Designing a nanobody against ribonuclease VapC

The target was the bacterial ribonuclease VapC.

Target sequence: MASAANGLLVIDTDVLIDYLRDQPLAVAFLEGCDQPLAASVVSIAELYVGVREGVERQRLDAFVSAFEVLPLEKEAAMKAGLLRRQYGRSHGTGLADALIAASVQAGGATLATLNRRHFPMLANVLVPYAKGG

Starting nanobody, numbered sequentially along the chain: EVQLQASGGGLVQAGGSLRLSCAASGSISRIRSMAWYRQSPGKERELVAKSFLIRTKYADSVKGRFTISNDAAKNTVDLQMNSLKPEDTAVYYCNARVGSRYDGRYTTKDVWGQGTQVTVSS

Every structure and every change in binding was predicted, and none was measured.

Round 1. We began with F52L+I54V+R105G in the nanobody. In CDR2, F52 made a backbone hydrogen bond to target Y19 and lay against L30 and E31, while I54 rested on target Y19, R59 and F63. R105 in CDR3 grazed target N6. The mutations were predicted to weaken the association relative to the starting design. No reliable pose emerged, so we can only infer that the smaller side chains covered the target's helices less well.

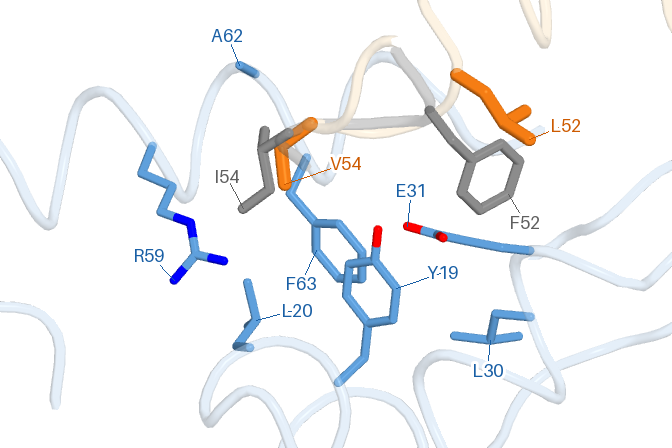
F52L and I54V near target Y19, L30, E31 and F63, with old side chains gray, new ones orange and target residues blue. Each close-up shows one of several predicted models, with close polar atoms joined by dashes; some don't hold up in repeat predictions, and the text doesn't count them.

Round 2. Next came F52Y+R97T+Y106L, which changed F52 again along with two CDR3 residues. R97 had formed a salt bridge with target D34, and Y106 had leaned on target L8 and P36. This variant was predicted to bind worse than the starting design. Its placement was uncertain, and with three contact residues changed, none could be singled out.

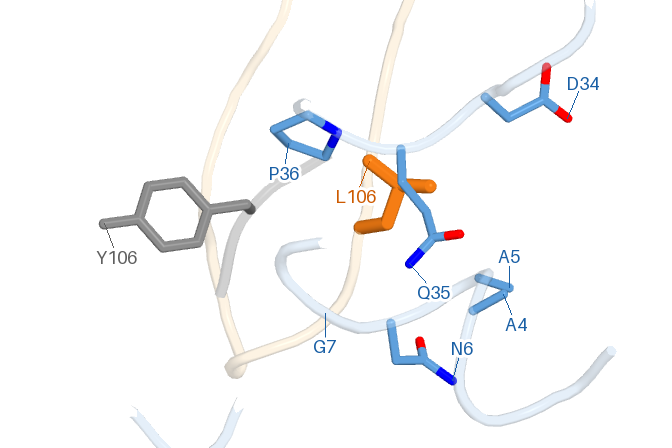
Y106L laid onto the earlier pose, near target N6, Q35 and P36.

Round 3. F52L+T56K+Y106L replaced the same two aromatic residues, plus T56, which had no lasting target contact. The nanobody was expected to bind less avidly than the starting design. Again no dependable pose was found. Leucine is hydrophobic, but it may have been a poor substitute for a broad, flat ring.

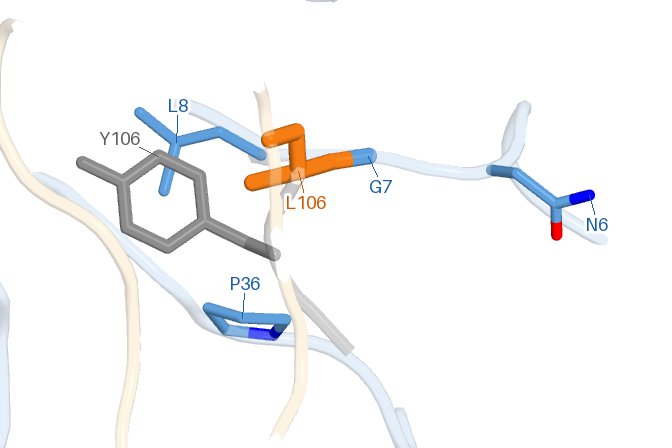
Y106L near target N6, L8 and P36.

Round 4. F52S+R55A+Y106W also took in R55, which lay along target Y19 and V27 and paired with D22. The computed association was weaker than at the start, and the model could not settle on a pose. Serine and alanine plausibly gave up too much CDR2 surface, along with a salt bridge, leaving the tryptophan's effect unknown.

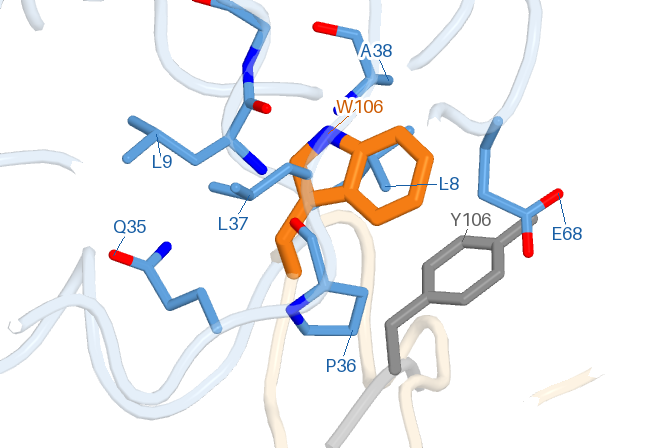
Y106W laid onto the earlier pose, near target L8, P36 and E68.

Round 5. R30K+I54V combined a mutation at R30, a CDR1 residue with no stable contact, with the trimming of I54 over target Y19, R59 and F63. This variant was predicted to bind about as well as the starting design, which we kept. K30 formed a salt bridge with target E68, while V54 held R59 and F63 but lost Y19. The effects may have canceled, or both may have been small.

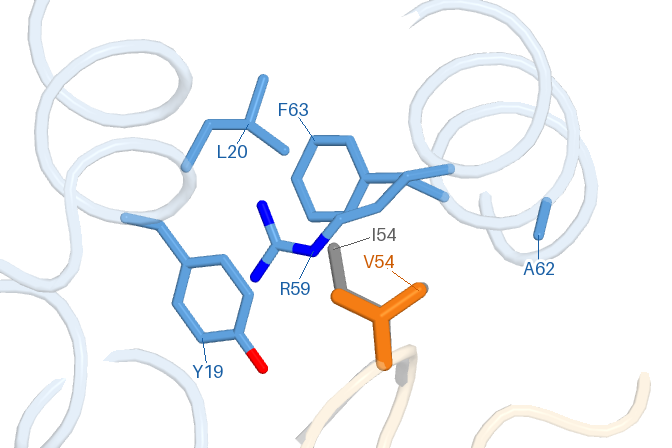
I54V near target Y19, R59 and F63.

Round 6. In K50R+F52Y+T107S, the change at F52 came with two at the margins, where K50 brushed target E31 and T107 brushed target P36. The nanobody was expected to bind less avidly than the starting design. There was no trustworthy pose to explain it. Every variant replacing F52 had now fared worse in the predictions, though always with other mutations present.

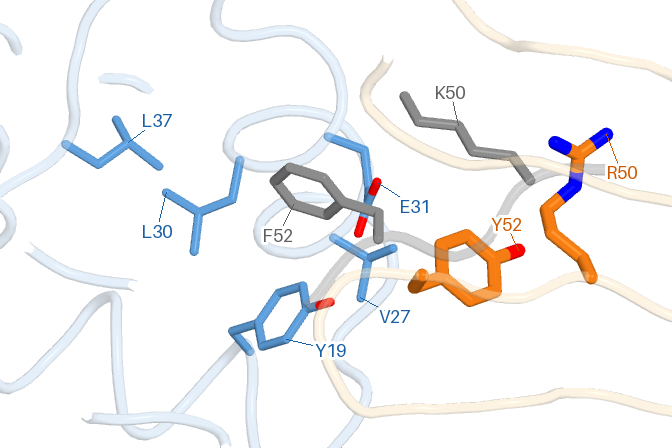
F52Y and K50R near target Y19, L30 and E31.

Round 7. R30S+D103G changed two residues, in CDR1 and CDR3, that had no persistent contact with the target. The pair was predicted to strengthen the association greatly, and it became the best design so far. S30 nestled against target F67 and hydrogen-bonded to E68, while G103 remained out of contact. Nearby, nanobody S29 gained a hydrogen bond to target E68, and R32 gained one to the backbone of target C33. F52 lost target L30, and L53 lost target F63. A small polar residue may have let CDR1 sit closer, although the glycine could also have helped.

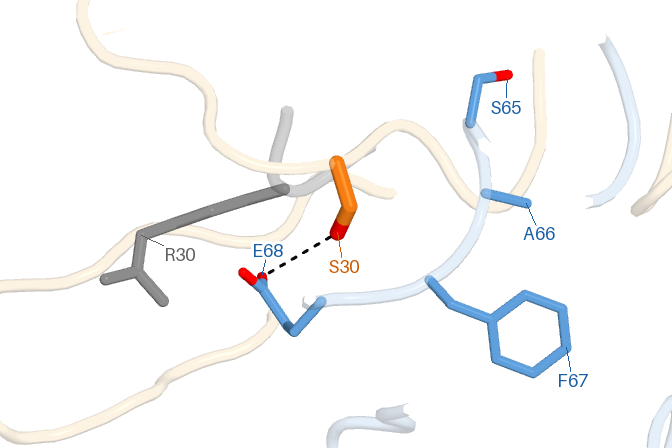
R30S near target F67 and E68, with the old nanobody laid onto the new pose.

Round 8. On that new background we tried S29V+T107S. S29 had been hydrogen-bonded to target E68, and T107 lightly touched target P36. The variant was predicted to bind worse than the best design so far. V29 still met E68 but had no hydroxyl to offer its carboxylate, while S107 behaved much as threonine had. The missing hydrogen bond seemed the likelier cause.

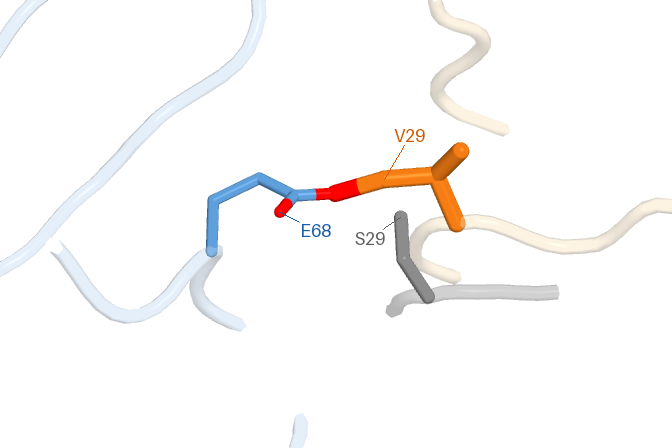
S29V beside target E68.

Round 9. Then came R32I+L53W+T107K. R32 hydrogen-bonded to the backbone of target C33 and Q35 and rested on L37, L53 lay against target Y19 and F67, and T107 skimmed target P36. Binding was expected to be less avid than for the best design so far. The nanobody docked differently, with I32 on target F63, W53 on target L20 and E56, and K107 free. Losing arginine's hydrogen bonds or adding a bulky ring may have dislodged it.

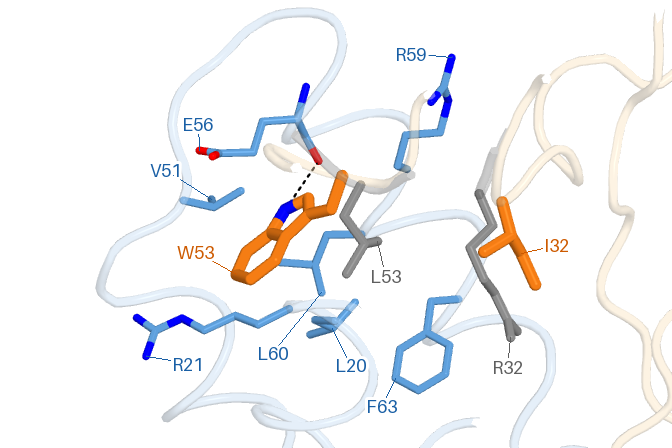
L53W and R32I near target L20, E56 and F63, with the old nanobody laid onto the new pose.

Round 10. S29T+R105F+T107I revisited the serine bonded to target E68, together with R105, now out of contact, and T107 at the edge of target P36. The predicted association was essentially unaltered, so the best design so far stayed. T29 preserved the hydrogen bond, F105 found no partner, and I107 only grazed P36. Threonine is shaped like valine but has a hydroxyl, which suggested that this group was what position 29 needed.

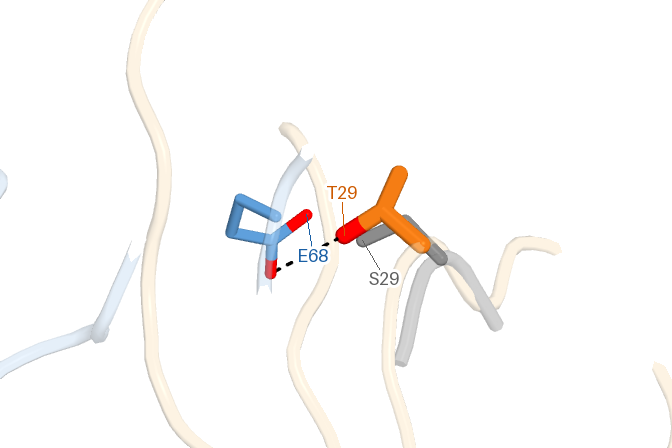
S29T beside target E68.

Round 11. S29G+R97G+Y106W altered three contact residues. S29 bonded to target E68, R97 held target D34 by a salt bridge and a backbone hydrogen bond, and Y106 covered target L8, P36 and E68. This nanobody was predicted to bind far worse than the best design so far. No convincing pose remained. The lost hydroxyl, the larger ring and the added loop flexibility could each have contributed.

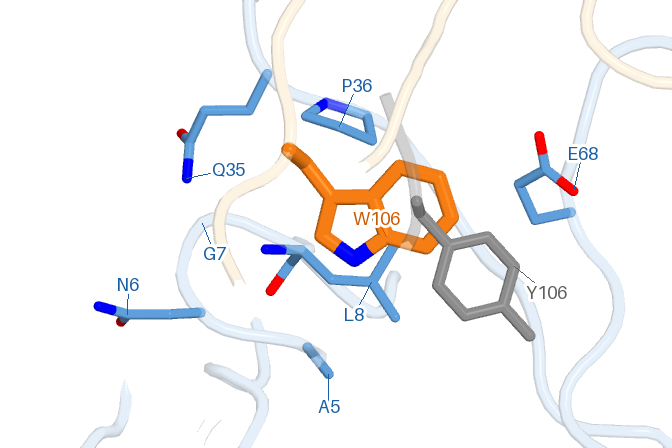
Y106W laid onto the earlier pose, near target L8, P36 and E68.

Round 12. In I31V+T56L+R97L, I31 had just reached target S65 and A66, T56 had no regular partner, and R97 had gripped target D34. The variant was expected to bind more avidly than the best design so far, and took its place. V31 made a backbone-to-backbone hydrogen bond with target S65, while neither leucine kept a steady contact. The shorter side chain may have let the backbones approach, though no mutation was tested alone. The D34 salt bridge appeared dispensable.

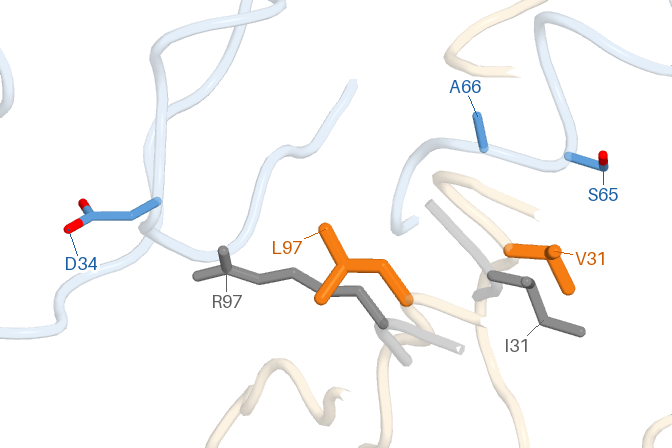
I31V and R97L near target D34, S65 and A66.

Round 13. From there, S30R+V31Y enlarged two CDR1 residues. S30 had sat against target F67 and bonded to E68, and V31 had bonded to the backbone of target S65. The modelled association was much weaker than for the best design so far. R30 gained a salt bridge with target E68 and a hydrogen bond to the backbone of F67, but Y31 lost contact and S29 let go of E68. New contacts elsewhere, including a salt bridge from nanobody K57 to target E31, did not compensate. Bulk probably disturbed the close fit of CDR1.

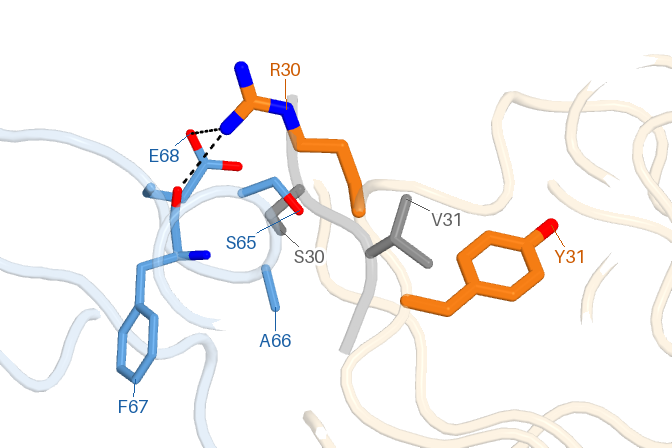
S30R and V31Y near target S65, F67 and E68.

Round 14. G99S+G104D replaced two CDR3 glycines, of which G99 lightly touched target E68 and G104 had no steady contact. The variant was predicted to bind worse than the best design so far. S99 only brushed target P36 and E68, and D104 target N6. In CDR1, however, S30 lost its packing and V31 its bond to target S65. Perhaps the glycines had allowed a CDR3 shape that left room for that loop.

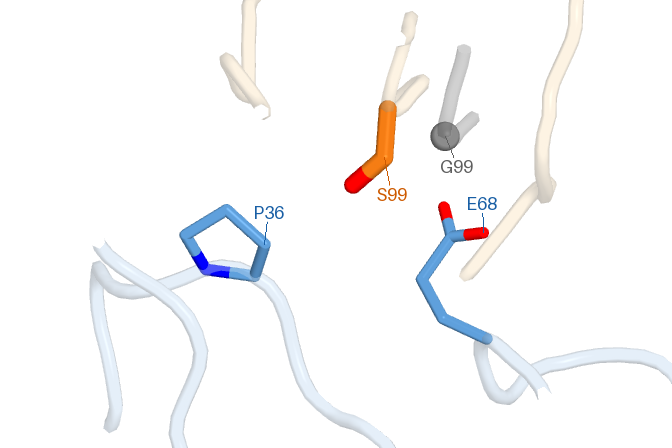
G99S near target P36 and E68.

Round 15. V31G+I54Q+R55W involved both CDR1 and CDR2. V31 bonded to target S65, I54 covered target Y19, A62 and F63, and R55 lay on target Y19 and V27 while pairing with D22 and E31. Binding was expected to be far less avid than for the best design so far. The pose could not be established. Glutamine on a hydrophobic patch and an uncharged ring beside acidic residues were plausible mismatches, and glycine may have loosened CDR1.

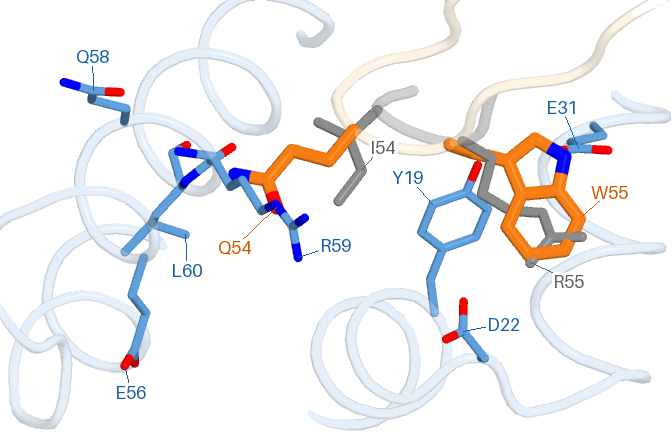
R55W and I54Q laid onto the earlier pose, near target Y19, D22, E31 and R59.

Round 16. R32M+I54M put methionine where R32 had bonded to the backbone of target C33 and Q35 and touched L37, and where I54 had covered target Y19, A62 and F63. The association was predicted to weaken relative to the best design so far. M32 kept L37 but lost the hydrogen bonds, and M54 retained only A62. Methionine apparently replaced neither arginine's donors nor isoleucine's branched shape.

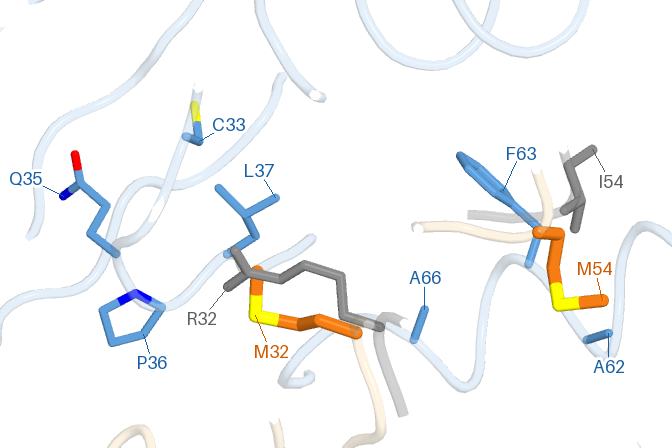
R32M and I54M near target C33, Q35, L37, A62 and F63.

Round 17. S29N+Y106L changed the serine bonded to target E68 and the tyrosine spanning target L8, P36 and E68. The variant was predicted to bind far worse than the best design so far. N29 touched E68 without hydrogen-bonding, S30 lost its hold on E68, and L106 no longer reached L8. Nanobody R101 gained a salt bridge with target E68, but this seemingly could not replace the serines' bonds and the ring's reach.

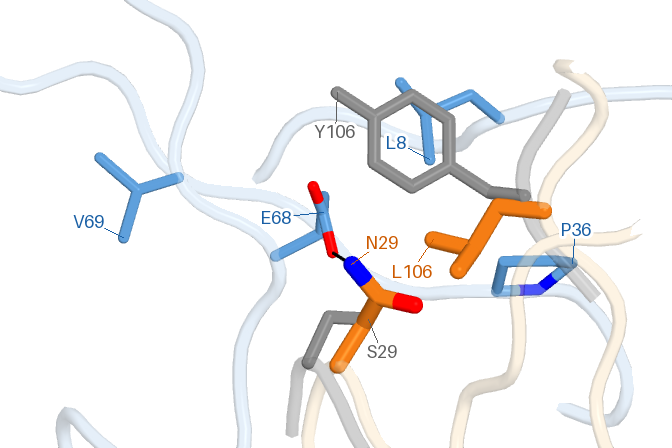
Y106L and S29N near target L8, P36 and E68.

The best design overall came from round 12 and carried R30S+I31V+T56L+R97L+D103G. It was predicted to bind far better than the starting nanobody, with moderate confidence in the modelled interface.

Final nanobody: EVQLQASGGGLVQAGGSLRLSCAASGSISSVRSMAWYRQSPGKERELVAKSFLIRLKYADSVKGRFTISNDAAKNTVDLQMNSLKPEDTAVYYCNALVGSRYGGRYTTKDVWGQGTQVTVSS

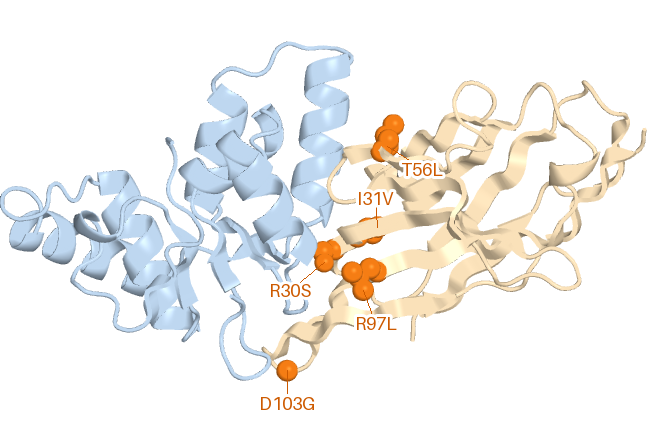
The final complex, with the target pale blue, the nanobody pale orange and side chains that differ from the start as orange spheres.

So what did this target want? Since mutations always came in groups, each preference is an inference. In CDR1, the predictions favored small hydroxyl residues facing target E68: serine or threonine at nanobody position 29 and serine at 30. They favored a compact valine at 31, beside the backbone of target S65, and arginine at 32 to bond with the backbone of target C33 and Q35.

In CDR2, they favored keeping F52 against target E31, and the aliphatic L53 and I54 over the patch formed by target Y19, L30, A62 and F63, with valine tolerated at 54. R55 suited this site by combining packing with a positive charge near target D22 and E31. In CDR3, they favored Y106 across target L8, P36 and E68, and keeping G99 and G104.

The predictions argued against crowding CDR1, removing its hydrogen-bond donors, or replacing F52 and Y106, even with other aromatics. Salt bridges alone were a poor guide, since new ones to target E68 never came with a predicted gain, and the best design did without the one to target D34.